# Designing a minibinder against MqsR, swap by swap

The target is MqsR (motility quorum-sensing regulator), the toxin of a toxin-antitoxin system from Halanaerobium.

Target sequence: MASANKLEINNFLSRMREVIGKINGFHFVDREKNLNSLYKHGLKIDIAKFYIETLEVKDYWKGPEPDDKEFNNYDWWFFAREINTALGNTLFYIKLRIETRGREQVICLSFHEADYPIDFPYK

Starting binder sequence: SEQERRERREFLQVQLIGLLRPAPAIIAHFRKRNGGTFDFSRSEYRKVARVFADIADVLRQLAEVS

All structures and changes in binding described here are computed predictions, unconfirmed by experiment.

## 1. R21I

What happens when Arg21, on the binder's first helix, becomes isoleucine?

Result: The swap is predicted to improve binding. Arg21 rests against the target's Asn84 and hydrogen-bonds to the backbone of Thr85 and Ala86. Ile21 gives up those bonds and packs against both Asn84 and Thr85. A compact, nonpolar side chain seems to suit this patch better than a long, charged one. This candidate becomes the working design.

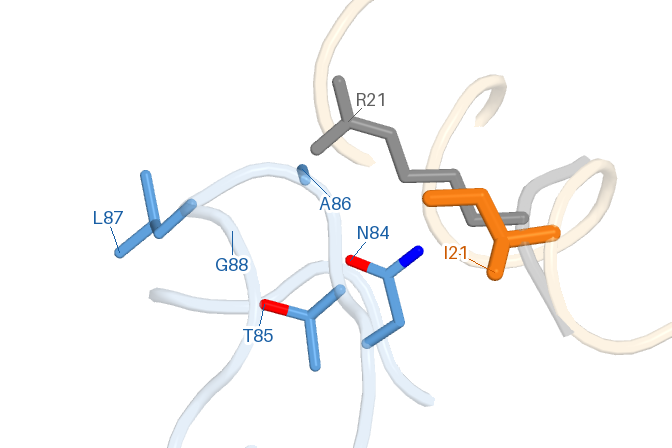
R21I is shown with the old side chain in gray, the new one in orange, and target residues, including Asn84, Thr85 and Ala86, in blue. Each close-up shows one of several predicted models, with close polar atoms joined by dashes; only those that persist from model to model count as bonds in the text.

## 2. R50P

How does the design respond to proline in place of Arg50, on the binder's second helix?

Result: It ranks far worse. Arg50 forms a salt bridge with the target's Asp46, which proline only grazes. The binder's Asp54 also loses its bridge to target Lys44, although binder Val51 gains contact with target Ile47. Proline lacks both a charge and a backbone amide hydrogen, so it probably disturbs the helix as well as the charge pairing. Arg50 stays.

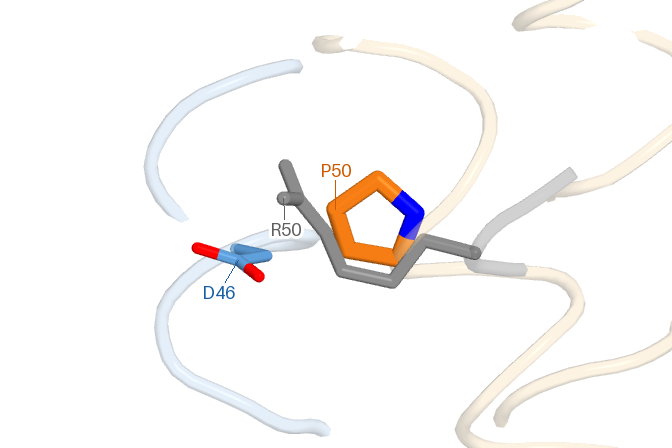
R50P is shown beside the target's Asp46.

## 3. I21K

What does lysine do in place of the binder's Ile21?

Result: It is predicted to impair binding. Lys21 keeps isoleucine's packing against the target's Asn84 and Thr85, and adds hydrogen bonds to Asn84 and the Thr85 backbone. Those bonds may not repay the cost of restraining a flexible, charged side chain and stripping away its water, which would also fit arginine's showing here. The working design keeps Ile21.

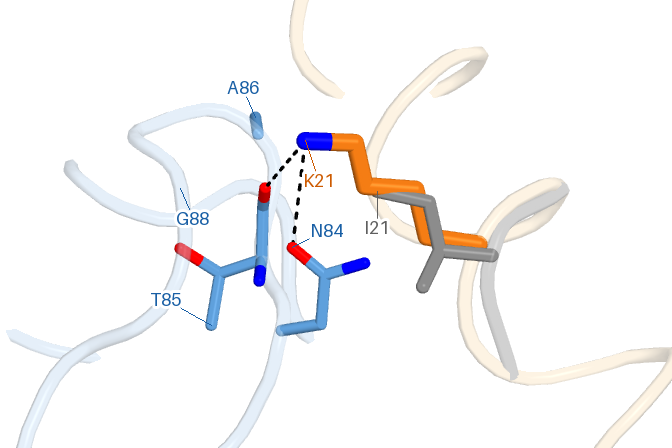
I21K appears with the target's Asn84, Thr85, Ala86 and Gly88.

## 4. I26W

What follows when Ile26, on the binder's first helix, becomes tryptophan?

Result: The candidate underperforms badly in silico. Ile26 lies against Phe50 on a target helix, but with tryptophan the binder cannot be placed reliably, so its new contacts are unknown. The double ring may simply be too large for the space. The swap is dropped.

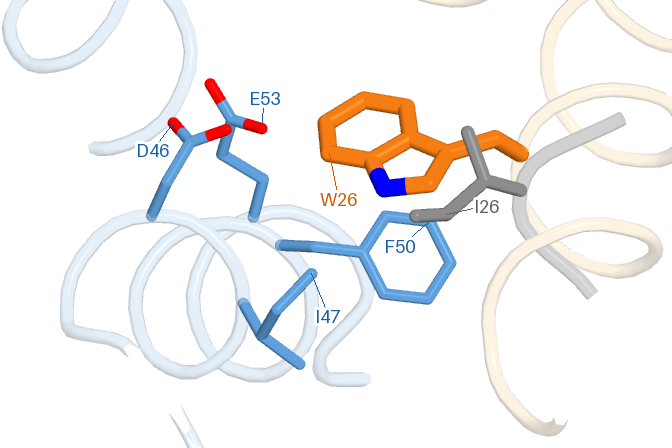
I26W is drawn near the target's Asp46, Ile47, Phe50 and Glu53.

## 5. D54I

How does isoleucine compare with Asp54 on the binder's second helix?

Result: The modelled interface deteriorates sharply. Asp54 both packs against and forms a salt bridge with Lys44, in a target loop. Isoleucine preserves only the packing, while the binder's Arg50 gains packing against target Asp46. The negative charge appears to be what matters at this position, and Asp54 is retained.

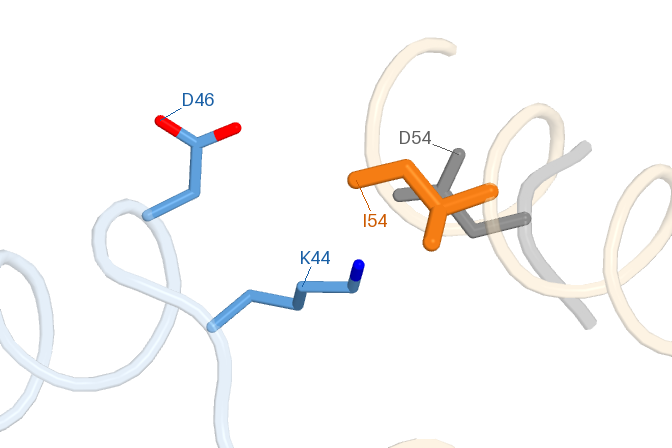
D54I is shown with the target's Lys44 and Asp46.

## 6. L19Y

What if Leu19, on the binder's first helix, becomes tyrosine?

Result: The swap is predicted to be strongly deleterious. In the working design, Leu19 touches the target's Ile47. Tyr19 keeps that contact, reaches target Lys44 and hydrogen-bonds to target Asp46, but the binder's Asp54 loses both its packing and its salt bridge with Lys44. The larger ring plausibly displaces an interaction worth more than those it adds. Leu19 stays.

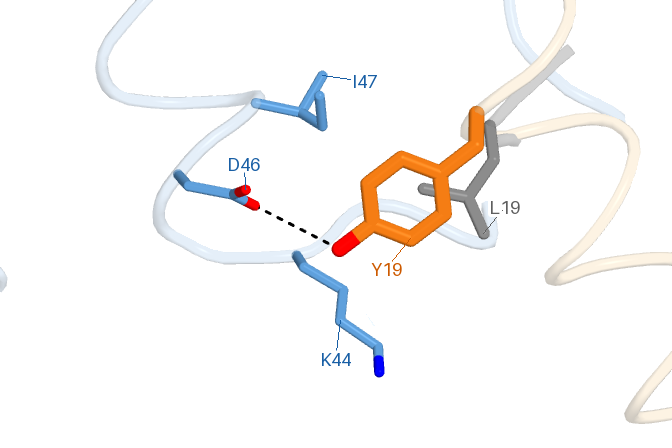
L19Y appears beside the target's Lys44, Asp46 and Ile47.

## 7. I26Q

How does glutamine fare in place of the binder's Ile26?

Result: It ranks far worse. Gln26 still meets the target's Phe50, as isoleucine does, while binder Asp54 loses its packing against target Lys44. A polar amide is probably a poor partner for this aromatic surface, where it may shed water without gaining a hydrogen bond. Ile26 is kept.

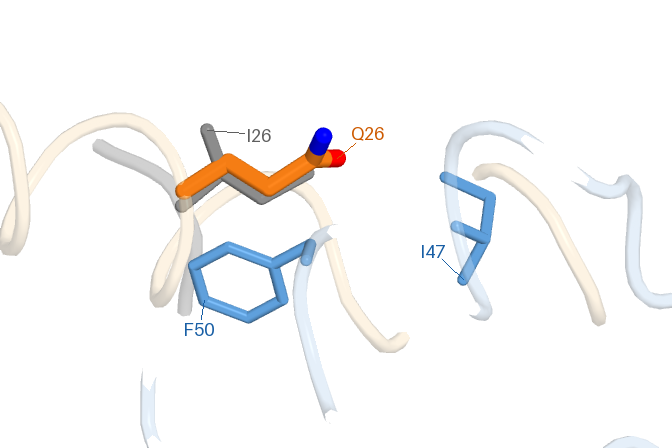
I26Q is drawn with the target's Ile47 and Phe50.

## 8. G18Q and I26M

What happens when Gly18 becomes glutamine and Ile26 becomes methionine, both on the binder's first helix?

Result: The pair is predicted to impair binding severely. In the working design, Gly18 lightly brushes the target's His41, Gly42 and Leu43, and Ile26 sits against target Phe50. The candidate has no dependable bound arrangement. Crowding at position 18 is one possibility, but the effects of the two swaps cannot be separated, and neither is kept.

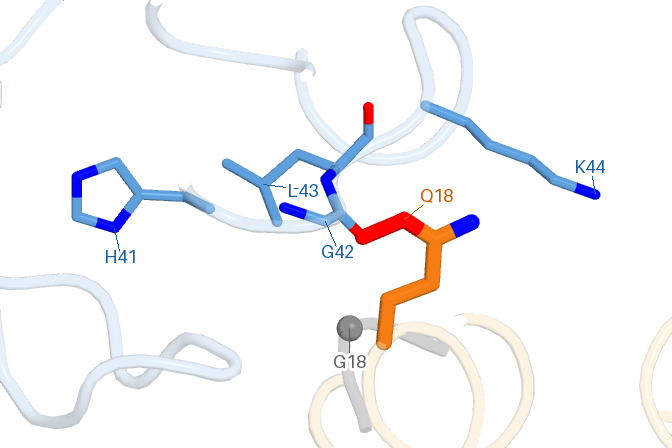
G18Q is shown near the target's His41, Gly42, Leu43 and Lys44.

## 9. G18T

What does threonine alone do in place of the binder's Gly18?

Result: It underperforms by a wide margin in silico. Glycine's glancing approach to the target's His41 through Leu43 gives way to a complex too uncertain to interpret. The helix may pass so close to the target that a branched side chain has no room, so a faint contact need not mean empty space. Gly18 remains.

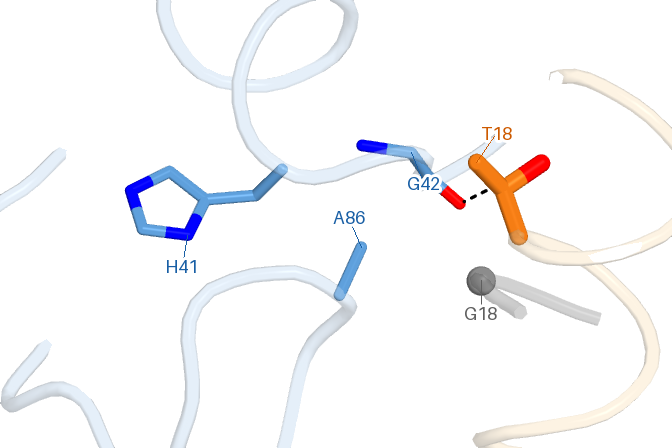
G18T appears with the target's His41, Gly42 and Ala86.

## 10. Q15N and I21H

How does the binder respond when Gln15 becomes asparagine and Ile21 becomes histidine, both on its first helix?

Result: The modelled interface deteriorates greatly. Position 15 only skims the target's Gly42 before and after. His21 hydrogen-bonds to the backbone of target Asn84 and Thr85 but packs only against Asn84, and binder Asp54 loses its packing with target Lys44. This fits a preference for nonpolar packing at position 21, though either swap could be responsible. Both are discarded.

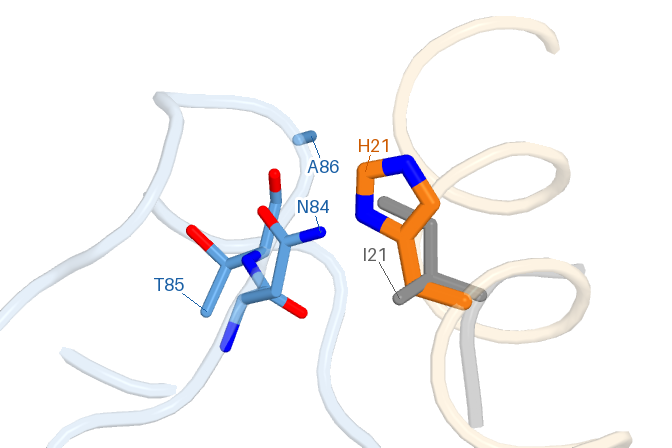
I21H is drawn beside the target's Asn84, Thr85 and Ala86.

## 11. P22F

What if Pro22, on the binder's first helix, becomes phenylalanine?

Result: The swap is predicted to be beneficial. Pro22 contacts Ile47 and Tyr51 on the target's helix, and Phe22 keeps both while also reaching Phe50. The ring probably covers this hydrophobic patch more fully, and removing proline may steady the binder's helix. Although binder Asp54 loses its packing against target Lys44, their salt bridge survives. Phe22 joins Ile21 in the working design.

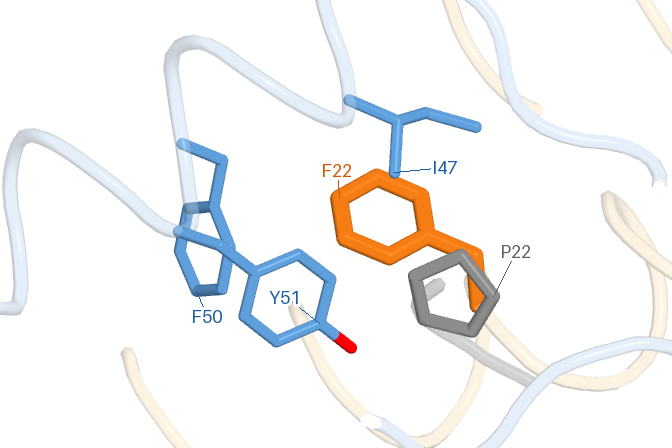
P22F is shown with the target's Ile47, Phe50 and Tyr51.

## 12. D54H

How does histidine compare with the binder's Asp54?

Result: It ranks worse. Asp54 pairs with the target's Lys44 but also lies near the similarly charged target Asp46. His54 removes that possible repulsion and leans against Lys44 without a salt bridge. As with isoleucine, packing seems a poor substitute for the charge pair. Asp54 stays.

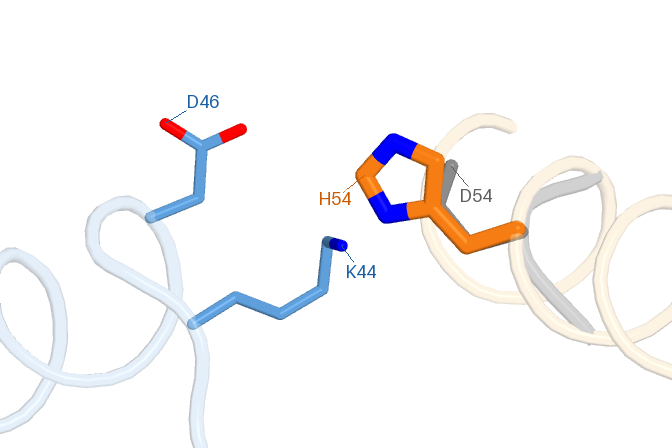
D54H appears next to the target's Lys44 and Asp46.

## 13. I17Y and F22Y

What follows when Ile17 and Phe22, on the binder's first helix, both become tyrosine?

Result: Together they are predicted to be highly deleterious. Tyr17 contacts the target's Ala86, as isoleucine does. Tyr22 holds on to target Ile47 and Phe50 but loses Tyr51. Its hydroxyl may shift the ring on the hydrophobic patch, although the added bulk at position 17 could also be at fault. Neither swap is carried forward.

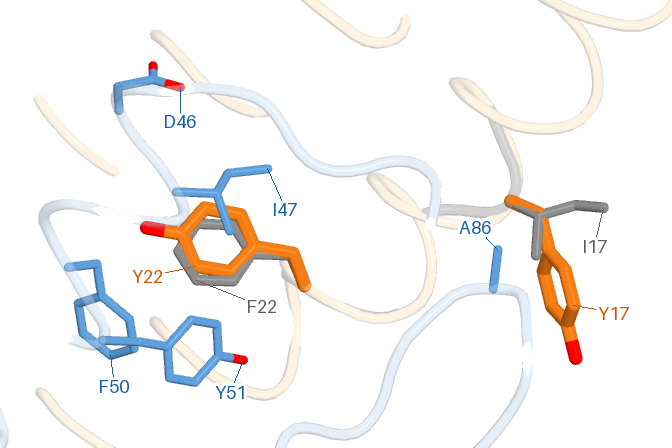
F22Y and I17Y are drawn with target residues including Ile47, Phe50, Tyr51 and Ala86.

## 14. Q15S

What does serine do in place of the binder's Gln15?

Result: The swap is predicted to be neutral. In the current working design, Gln15 lies against the target's Gly42 and hydrogen-bonds to the backbone of Leu43. The shorter serine retains only a faint touch on Gly42, which suggests that those contacts add little overall. The working design keeps Gln15.

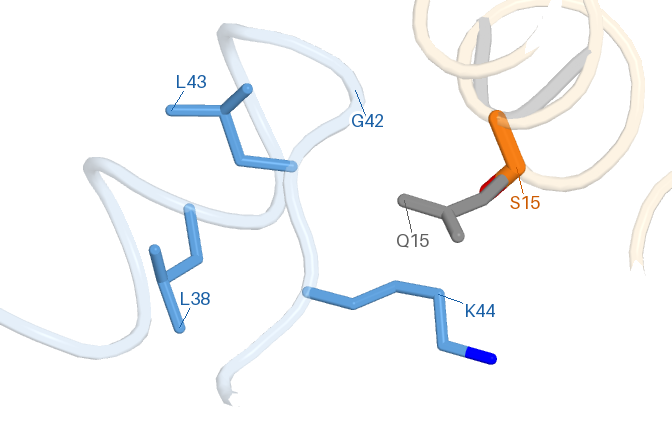
Q15S is shown near the target's Leu38, Gly42, Leu43 and Lys44.

## 15. I26A and Q61E

What happens when the binder's Ile26 becomes alanine and Gln61, on its second helix, becomes glutamate?

Result: The candidate ranks about the same. Ala26 loses most of isoleucine's contact with the target's Phe50, but the binder's Phe30 now packs there and may compensate. Position 61 makes no lasting contact with the target in either form. A small nonpolar residue thus appears tolerable at position 26, at least in this combination. Neither swap is adopted.

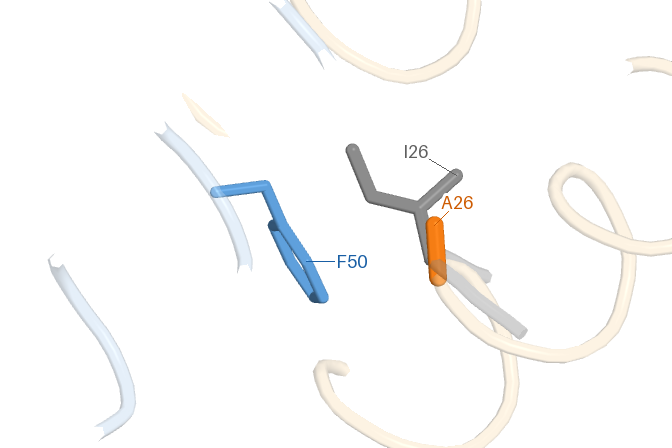
I26A appears beside the target's Phe50.

## 16. I21T and F22K

How does the binder fare with threonine for Ile21 and lysine for Phe22?

Result: It ranks far worse. Ile21 ordinarily covers the target's Asn84 and Thr85, and Phe22 covers target Ile47, Phe50 and Tyr51. With both swaps, no trustworthy placement of the binder emerges. Making these neighbours polar or charged probably undermines the hydrophobic contact, though the share of each is unknown. The working design is unchanged.

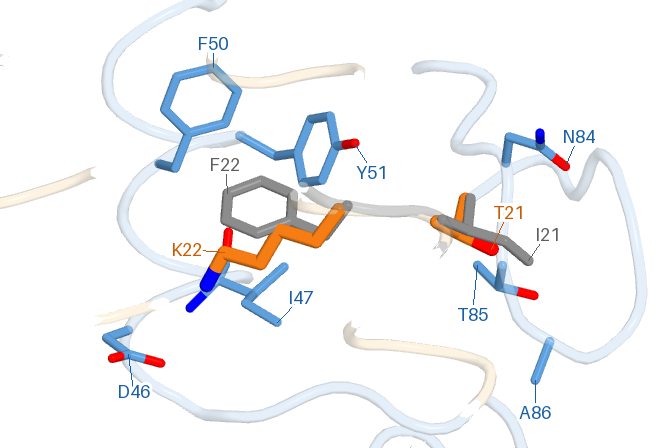
F22K and I21T are laid onto the earlier design's pose, with target residues including Ile47, Phe50, Tyr51, Asn84 and Thr85.

## 17. F11W and R50K

What if Phe11, on the binder's first helix, becomes tryptophan while Arg50, on its second, becomes lysine?

Result: The pair is predicted to leave binding about unchanged. Either aromatic residue at position 11 rests against the target's Tyr39. Arg50 hardly reaches target Asp46 in this working design, whereas Lys50 forms a salt bridge with it but also approaches the positive target Lys44. Attraction and repulsion may roughly cancel. This candidate is set aside.

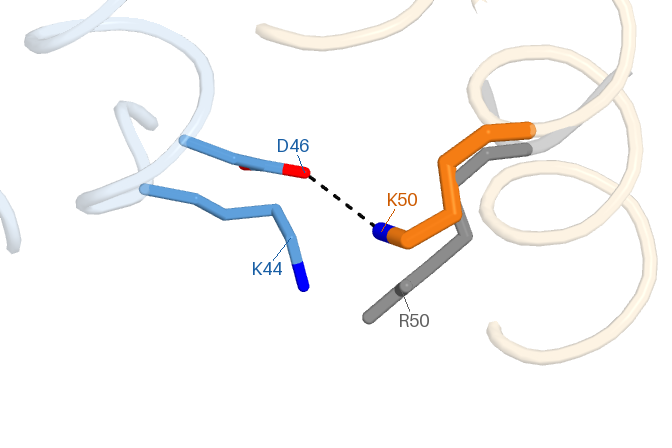
R50K is drawn with the target's Lys44 and Asp46.

## 18. A25V and R50K

What happens when Ala25, on the binder's first helix, becomes valine alongside R50K?

Result: The candidate outperforms the working design in silico. Ala25 only brushes the target's Tyr51, while the larger valine packs against it. Lys50 again bridges to target Asp46 and sits near Lys44. Because the previous candidate also contains R50K and is neutral, the added nonpolar contact is a plausible explanation, but neither swap is tested alone. Both are carried forward.

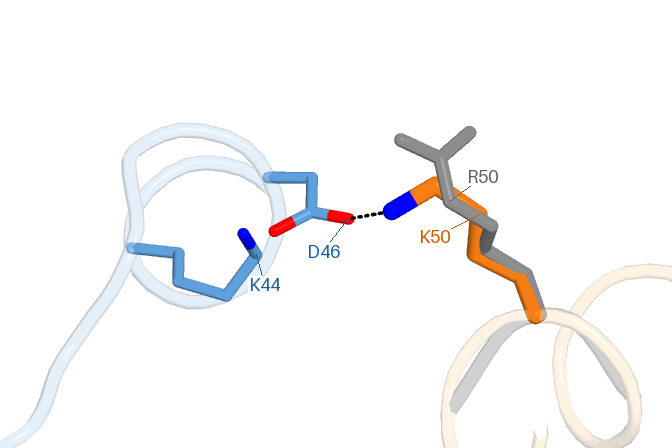
R50K is shown beside the target's Lys44 and Asp46.

## The final design and what the target favors

Candidate 18 is the best design overall. It carries R21I, P22F, A25V and R50K, ranks far better than the starting binder, and has a confidently predicted interface.

Final binder sequence: SEQERRERREFLQVQLIGLLIFAPVIIAHFRKRNGGTFDFSRSEYRKVAKVFADIADVLRQLAEVS

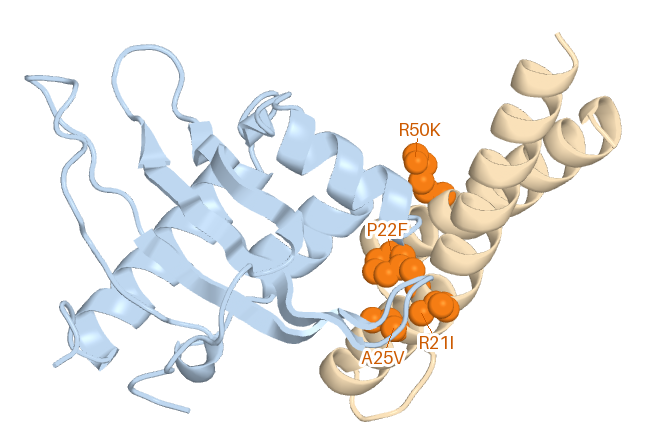
The whole final complex is shown with the target in pale blue, the binder in pale orange, and side chains that differ from the start as orange spheres.

The predictions favor a largely nonpolar face on the binder's first helix. Phe22 spans the target's Ile47, Phe50 and Tyr51, supported by binder Val25 on Tyr51, binder Ile26 on Phe50, and binder His29 on Phe50 and Thr54. Against the target's Asn84 and Thr85, binder position 21 does better with isoleucine than with charged hydrogen-bond donors. The binder's Ile17 and Phe11 extend the contact to target Ala86 and Tyr39, respectively, while position 15 accepts glutamine or serine.

On the second helix, the predictions favor complementary charges: Asp54 opposite the target's Lys44 and, less certainly, a positive residue at position 50 opposite target Asp46. They disfavor isoleucine or histidine at binder position 54, proline at 50, tyrosine at 19, and tryptophan or glutamine at 26. Position 18 appears best left as glycine.